Editing a minibinder against a retroviral-like aspartic protease

The target was a retroviral-like aspartic protease, or possibly one domain of it. Its binding site consisted mostly of loops, including the C-terminal tail, with a few strand residues alongside.

Target sequence: MVRVEKRIKAHKDGRILEATALFDTEKRRSYFSKEFAEKIGYEPYKEPKEVPLAVKGEYGKLIGDTTVYIEVEGYILPEREAIGVIEGLRVDAIIGLNMMESYGIYIENDEIKFRHIPPTSMII

Starting minibinder, 87 residues: KISEEDEDIIFAIVLKAVRKALKEIKKSDKEEIKFIARLYFSKMNKKIYKYLDKLDISEKEKEEVAERFGKQFVVRLKKEIKKLLNQ

The predicted pose of the binder on its target:
């Protein structure tokens, strides 16, 4: 299995928005849809450009970016991420190989797993 | 099994993470304390695993060490936050 859909949270400027994310090892980078990015806030580019989304020749229109923290299954990923905004995505977010490798995220039995699993007794 | 020197190094990572979390908490609204604590736990955990990956020990041993020191982070940070809020 090279992809799975899971709920995530994006944290920006004290705001928390939930999204459906496609974790996809065949995507090199990570993206938000335009619709989701409008809710969380993004910086539009003056000149949108087409970029390859995957090895298979899929293209998307990159219209801006935003910087957020991503929370996956209760775990806040430790670095602020710059996420590109793509027009026409059919999910709220794509979490690509760049983030999956950076944070040790992998897919096992249709589930998201972390190498760095937080302790179950952690209460903040 | 990790050495006493390795224990000391990992403990230093914990203490530094607690200090950085407190510094950020002091600059932030009280409503952000929970987010900041969770964020700095994640930053610390990544650094602990980066160190543990240099050691010739099993993945299970790494998890056990990381869990032990993760609990120390939580206990210490909660204590410091209580001190800060009682001021």
């Amino acid at each position: 299995m090279v992809r799975v859909e899971k709920r995530i949270k994006a944290h920006k400027d004290g705001r928390i928005l939930e999204a459906t994310a496609l974790f996809d090892t065949e995507k090199r980078r990570s993206y938000f849809s335009k619709e989701f990015a409008e809710k969380i806030g993004y910086e539009p580019y003056k000149e949108p450009k087409e970029v390859p989304l995957a090895v298979k020749g899929e293209y998307g229109k990159l219209i801006g970016d935003t910087t957020v923290y991503i929370e996956v299954e209760g775990y806040i990923l430790p670095e602020r991420e710059a996420i590109g905004v793509i027009e026409g995505l059919r999910v709220d977010a794509i979490i690509g190989l760049n983030m999956m490798e950076s944070y040790g995220i992998y897919i096992e039995n249709d589930e998201i797993k972390f190498r760095h699993i937080p302790p179950t007794s952690m209460i903040i | 099994k990790i050495s006493e020197e390795d224990e000391d190094i990992i403990f230093a990572i914990v203490l530094k993470a607690v200090r950085k979390a407190l510094k950020e908490i002091k600059k932030s609204d009280k409503e952000e304390i929970k987010f900041i604590a969770r964020l700095y736990f994640s930053k610390m955990n990544k650094k602990i695993y980066k160190y543990l990956d240099k050691l010739d020990i099993s993945e299970k041993e790494k998890e056990e060490v990381a869990e032990r020191f993760g609990k120390q982070f939580v206990v210490r940070l909660k204590k410091e936050i209580k001190k800060l809020l009682n001021q």

Nothing was measured in a laboratory: all structures and effects came from computed models of the interface.

The starting binder met the target mainly through helix 2. Its Phe35, Leu39 and Ser42 lay on a target surface formed by His11, Tyr69, Tyr75, Ile76 and Pro78, while its Arg38 and Lys43 paired with target Glu71 and Glu79, respectively. Helices 2 and 3 both touched the tail, from target Arg115 to Ile124. Each mutant was made from, and compared with, the best design so far, called the parent.

(1) Y49N scored above the starting design and became the parent. The smaller, polar asparagine on helix 2 rested against target His116, as the tyrosine had. Target Arg115 lost its salt bridges to binder Asp53 and Glu59, but also its closeness to the like-charged binder Lys62. These opposing changes did not clearly explain the gain.

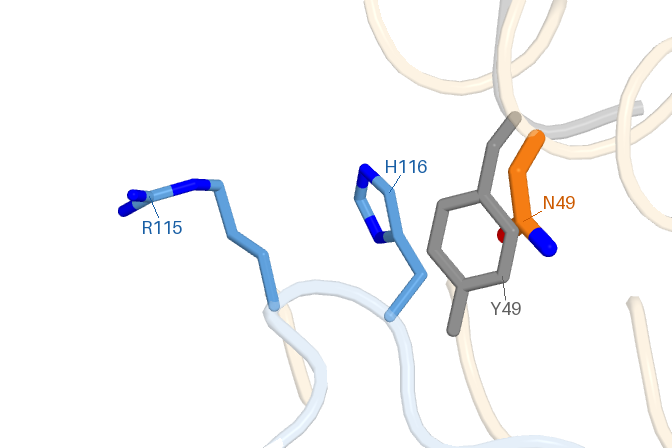
Y49N beside target Arg115 and His116, with the old side chain in gray, the new one in orange and target residues in blue. Here and below, any dashes link polar atoms that lie close in one sampled model; the text follows the consensus of the predictions, so the two can differ.

(2) L39I was expected to hurt and was discarded. The residue kept its contact with target Tyr69 but exchanged Pro78 for Ile76. Isoleucine branches nearer the backbone than leucine and may have fitted this surface less well. New hydrogen bonds from binder Asn49 and Glu59 to target His116 did not compensate.

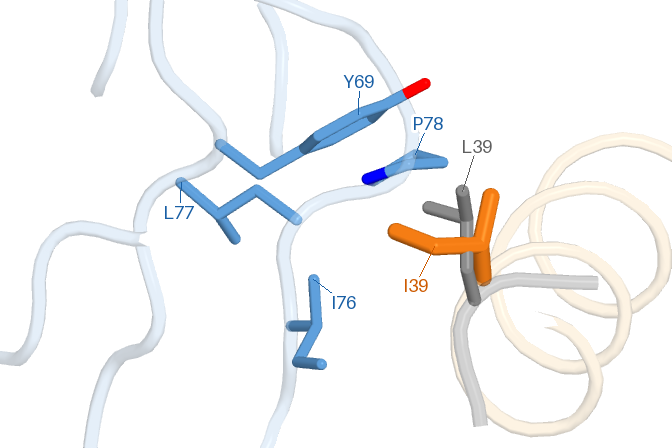
L39I with target Tyr69, Ile76, Leu77 and Pro78.

(3) R38E+K43R scored far below the parent. Glu38 touched target Ile76 and Met122 but lacked the arginine's salt bridge to Glu71 and hydrogen bond to the Gly74 backbone. Binder Arg43 stayed on target Pro78 and traded the Glu79 salt bridge for a hydrogen bond to Tyr69. Losing both charge pairs was a likely cause, although the edits were not separated here.

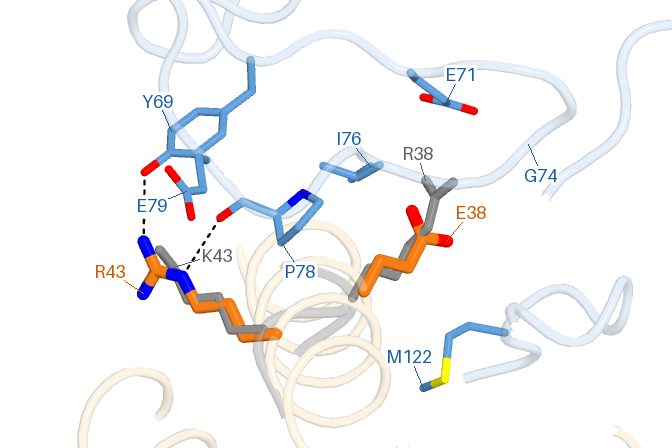
R38E+K43R among target residues including Tyr69, Glu71, Gly74 and Glu79.

(4) E32R+K46A was expected to help, and both edits were carried forward. Binder Arg32 grazed target Asp13 and Gly14, where the glutamate had made no lasting contact. Ala46 gave up the lysine's salt bridge to target Glu79 and only brushed Pro78. Either a positive charge near Asp13 or less bulk beside Pro78 could have supplied the benefit.

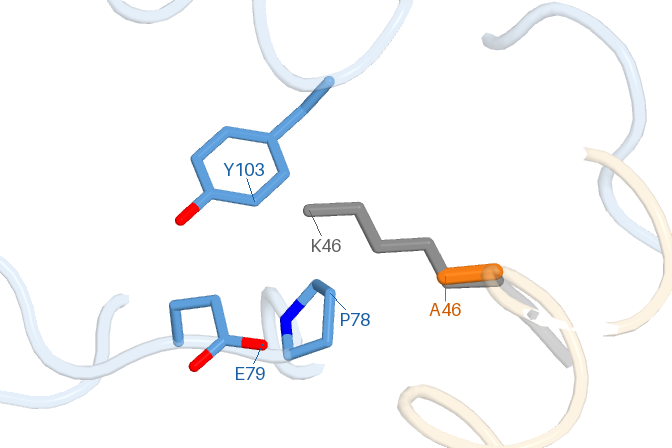
K46A near target Pro78, Glu79 and Tyr103.

(5) R38M+L39D scored far below the parent. The binder could not be placed reliably, so its new contacts were unknown. Methionine could not reproduce the arginine's salt bridge to target Glu71, and aspartate put a charge where leucine had covered target Tyr69 and Pro78. Both changes were plausible liabilities.

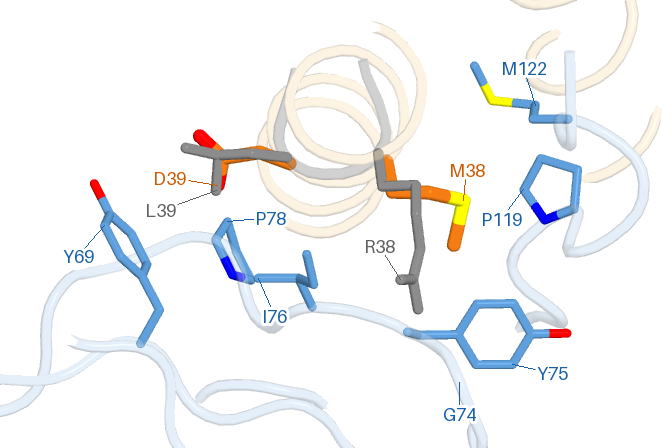
R38M+L39D with target residues including Tyr69, Gly74, Ile76 and Pro78.

(6) N49Y, a return to the original residue, scored level with the parent, and Asn49 stayed. Tyrosine still lay against target His116, without the hydrogen bond that asparagine made to its backbone in this parent. The earlier advantage of asparagine therefore seemed to depend on the surrounding sequence.

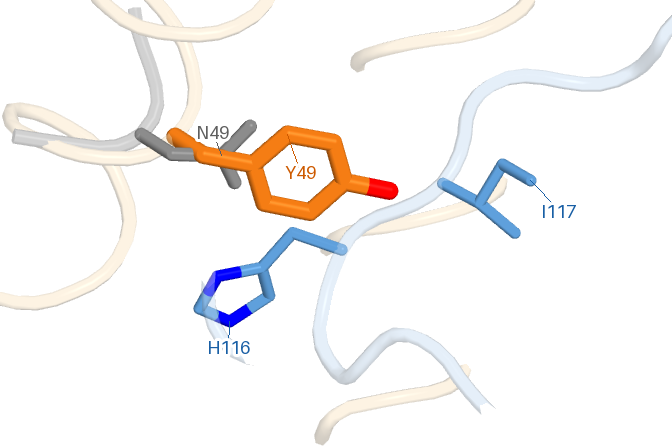
N49Y next to target His116 and Ile117.

(7) A37I+R38V was expected to hurt severely. Binder residue 37 shifted from target Ile124 to Ile123. Val38 kept a nonpolar contact with target Ile76 but lost the bonds to Glu71 and Gly74, while a salt bridge appeared between binder Glu59 and target Arg115. The result suggested that position 38 needed the arginine's charged tip, though Ile37 may have shared the blame.

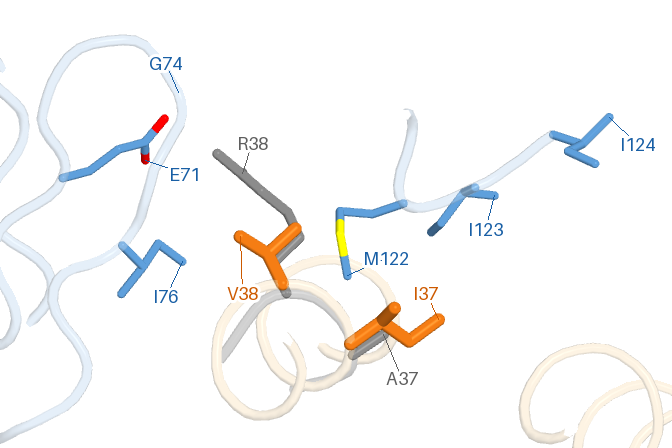
A37I+R38V with target Glu71, Gly74, Ile76 and Met122 to Ile124.

(8) K34T+F35H+R38V+A46L scored far below the parent, and no dependable model of the complex emerged. In the parent, binder Phe35 covered target His11, Tyr69 and Ile76, Arg38 paired with target Glu71, and Lys34 and Ala46 made only glancing contacts. A more polar ring, a missing charge or added bulk could each have disturbed helix 2's fit.

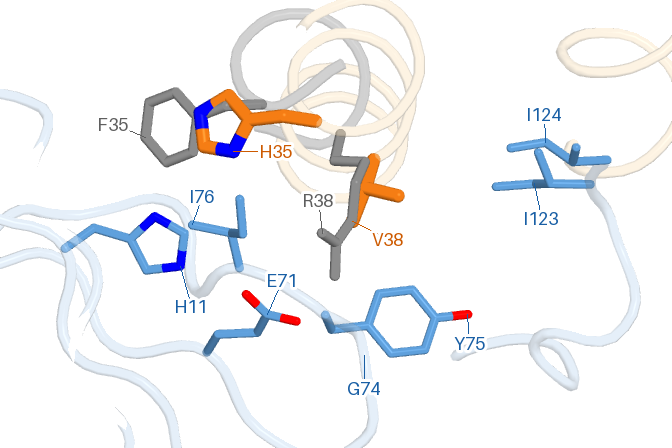
F35H and R38V with target residues including His11, Glu71, Gly74 and Ile76.

(9) For F35Y+N45S, the score again fell far below the parent's, and the binder's position was uncertain. Tyrosine added a hydroxyl to the ring seated on target His11, Tyr69 and Ile76, where it may have lacked room or a partner. Serine shortened a side chain that had reached target Pro118 and the His116 backbone. Either edit could have been responsible.

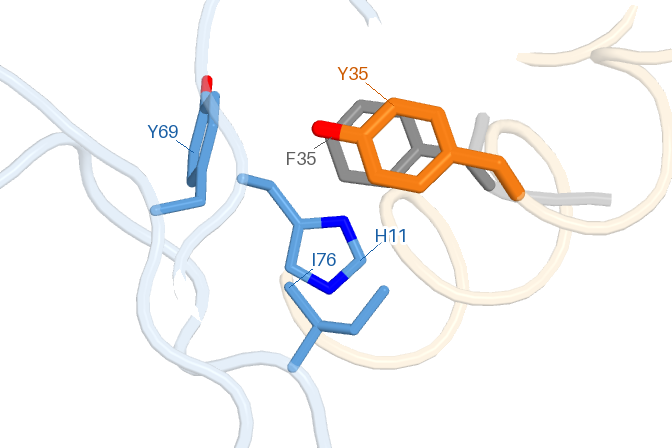
F35Y beside target His11, Tyr69 and Ile76.

(10) F41I+A66K was expected to make little difference and was not kept. Binder residue 41 moved from target Pro118 to Met122. On helix 3, Lys66 hydrogen-bonded to the backbone of target Ile117, where alanine had only grazed Pro118. Binder Asn45 gained contact with target Pro119, while binder Lys78 left target Ile124. These exchanges along the tail appeared to cancel out.

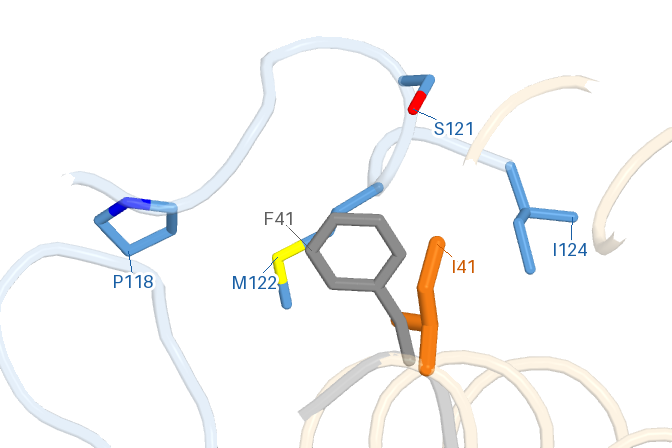
F41I with target Pro118, Ser121, Met122 and Ile124.

(11) A46I alone scored far below the parent. Isoleucine pressed against target Pro78, which alanine had scarcely reached, and binder Lys78 lost contact with target Ile124. Closer contact was thus no guarantee of a better design. A rigid, branched side chain may have crowded the target loop in a way that alanine and the original flexible lysine did not.

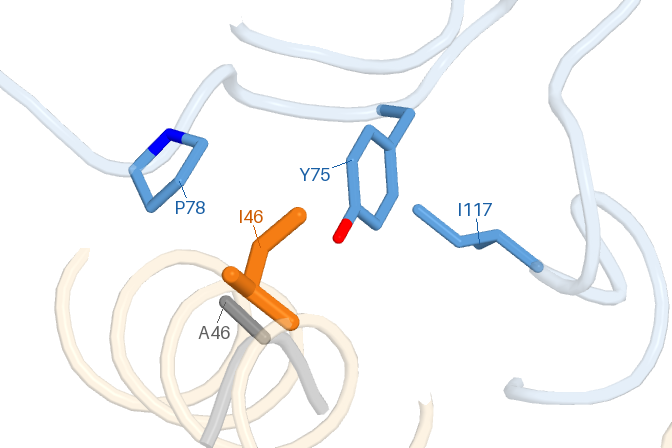
A46I near target Tyr75, Pro78 and Ile117.

(12) R32H+F35Q+A46F+F73M was expected to hurt greatly. Gln35 hydrogen-bonded to target His11 but no longer covered Tyr69 or Ile76. Phe46 lay on target Pro78 and Tyr103, while binder Leu39 and Ser42 came off Pro78 and binder Lys43 lost its salt bridge to target Glu79. His32 brushed only target Gly14, and residue 73 remained outside the interface. The pattern suggested that helix 2 had been unseated, though no single edit could be blamed.

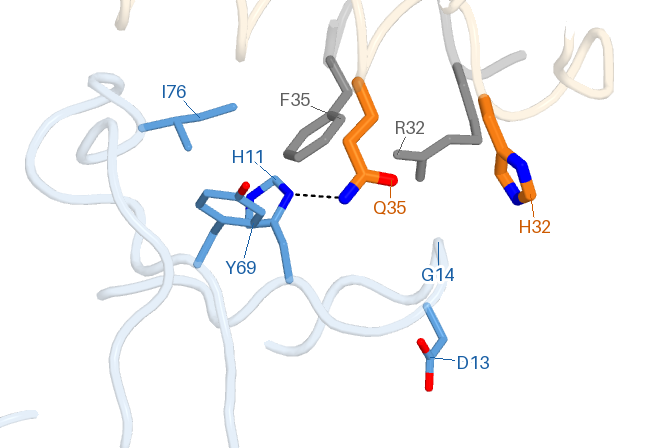
R32H and F35Q with target His11, Asp13, Gly14, Tyr69 and Ile76.

(13) F41L+N45F+E59Q+E63N scored above the parent and replaced it. Leu41 met target Pro119 and Met122 instead of Pro118. Phe45 also moved from Pro118 to Pro119, giving up a hydrogen bond to the target's His116 backbone. On helix 3, Gln59 lightly touched target Arg115 as well as His116, and Asn63 made a new contact with target Ile117. The largely nonpolar tail may have suited this less charged, more hydrophobic face, but the credit belonged to the set.

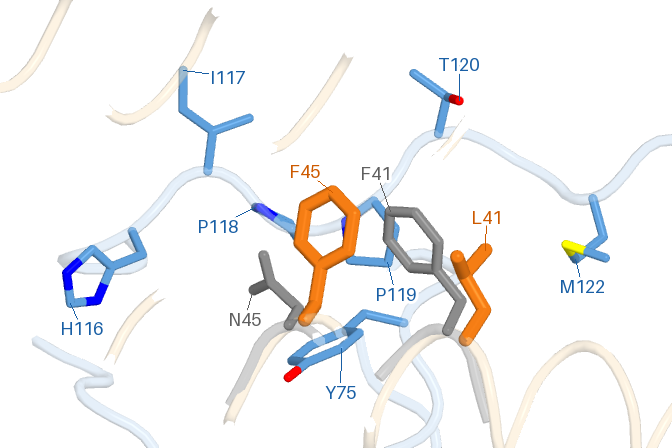
F41L and N45F with target residues including His116, Pro118, Pro119 and Met122.

(14) R32M left the score essentially unchanged, so Arg32 was retained. Methionine settled against target Gly14, whereas arginine had skimmed both Asp13 and Gly14. A positive charge at this edge of the site was apparently dispensable.

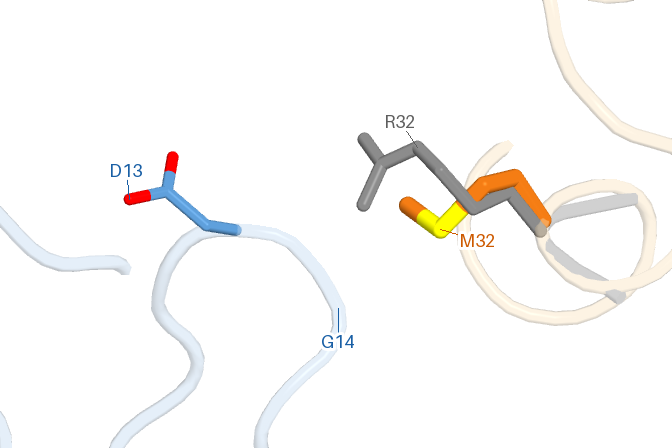
R32M beside target Asp13 and Gly14.

(15) K43R, now on its own, was expected to hurt. Arginine preserved the contact with target Pro78 and the hydrogen bond to its backbone, but again bonded to Tyr69 rather than pairing with Glu79. Binder Leu41 also lost touch with target Pro119. Since the charge was unchanged, lysine's length and shape probably suited the salt bridge better.

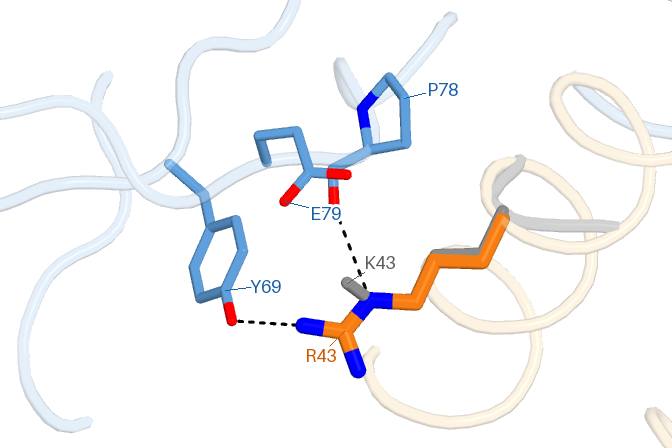
K43R with target Tyr69, Pro78 and Glu79.

(16) V18I+E67Q scored above the parent, and both edits were adopted. Gln67 on helix 3 lay against target Met122, where the glutamate had made no persistent contact. A neutral amide may be easier than a charge to place beside methionine. Residue 18 on helix 1 stayed off the target, although an effect through the binder's fold could not be excluded.

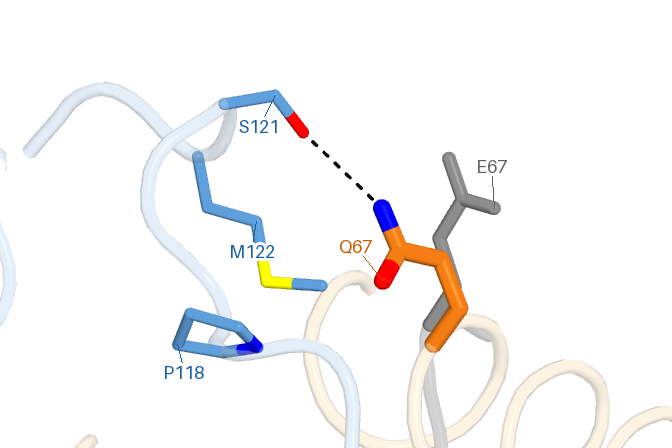
E67Q near target Pro118, Ser121 and Met122.

(17) F11M+E31S was expected neither to help nor to hurt, and the parent stood. Neither binder position made regular contact with the target before or after editing, which was consistent with the neutral result.

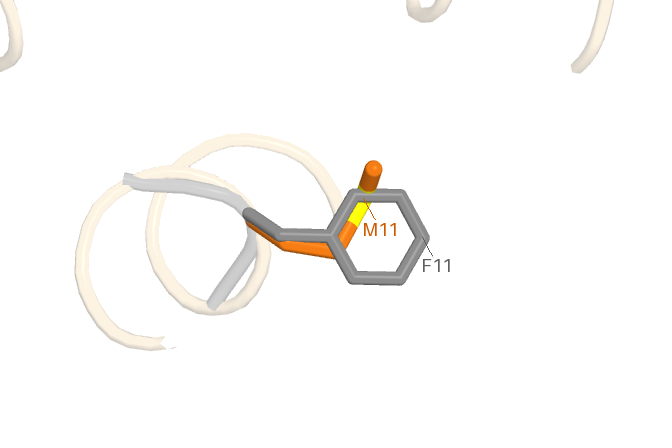
F11M, with no target residue near enough to be drawn.

(18) K20L+A37S scored about the same as the parent and was set aside. Residue 20 on helix 1 remained away from the interface, and Ser37 touched target Ile124 as alanine had. Either small side chain seemed adequate there.

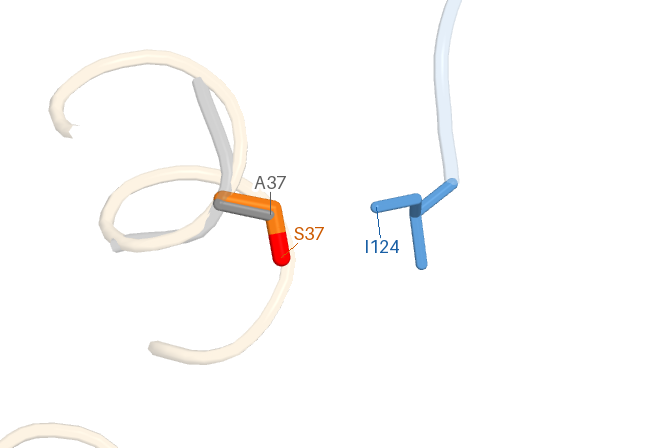
A37S beside target Ile124.

The best design overall was mutant 16, which carried V18I+E32R+F41L+N45F+K46A+Y49N+E59Q+E63N+E67Q. It scored far above the starting design, and its interface was predicted with confidence.

Final sequence: KISEEDEDIIFAIVLKAIRKALKEIKKSDKERIKFIARLYLSKMFAKINKYLDKLDISQKEKNEVAQRFGKQFVVRLKKEIKKLLNQ

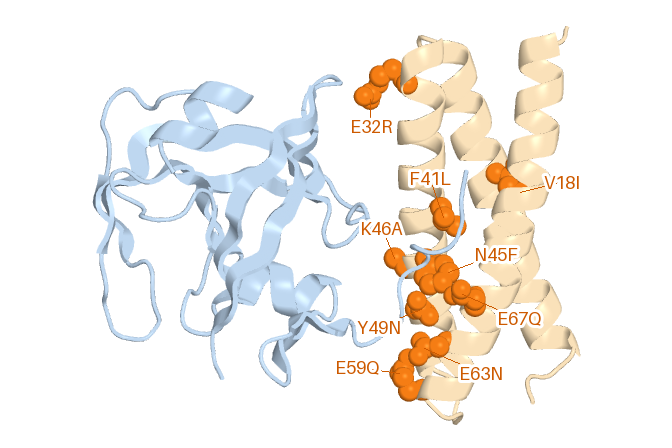
The final complex, with the target in pale blue, the binder in pale orange and side chains that differ from the start as orange spheres.

The predictions favored a binder that preserved the central contacts of helix 2. These were a nonpolar phenylalanine at 35 over target His11, Tyr69 and Ile76, a leucine at 39 on Tyr69 and Pro78, an arginine at 38 reaching Glu71 and the Gly74 backbone, and a lysine at 43 paired with Glu79. Single edits supported the choices at 39 and 43, whereas 35 and 38 were changed only in combinations, all of which scored far lower. Binder Ser42, hydrogen-bonded to the backbone of target Ile76, was never varied.

Along the target's tail, the models favored hydrophobic side chains at binder positions 41 and 45 against Pro119 and Met122, and neutral amides in place of glutamates at 59, 63 and 67, although these gains came in groups. In the final model, binder Asn49 and Gln59 hydrogen-bonded to target His116, and Asn63 to the backbone of target Ile117. Binder positions 11, 20, 31 and 32 tolerated change, and 37 accepted alanine or serine. The predictions argued against bulky, rigid residues at 46, where alanine served well, against more polar replacements for Phe35, against losing Arg38, and against even the conservative swaps of Leu39 to isoleucine and Lys43 to arginine.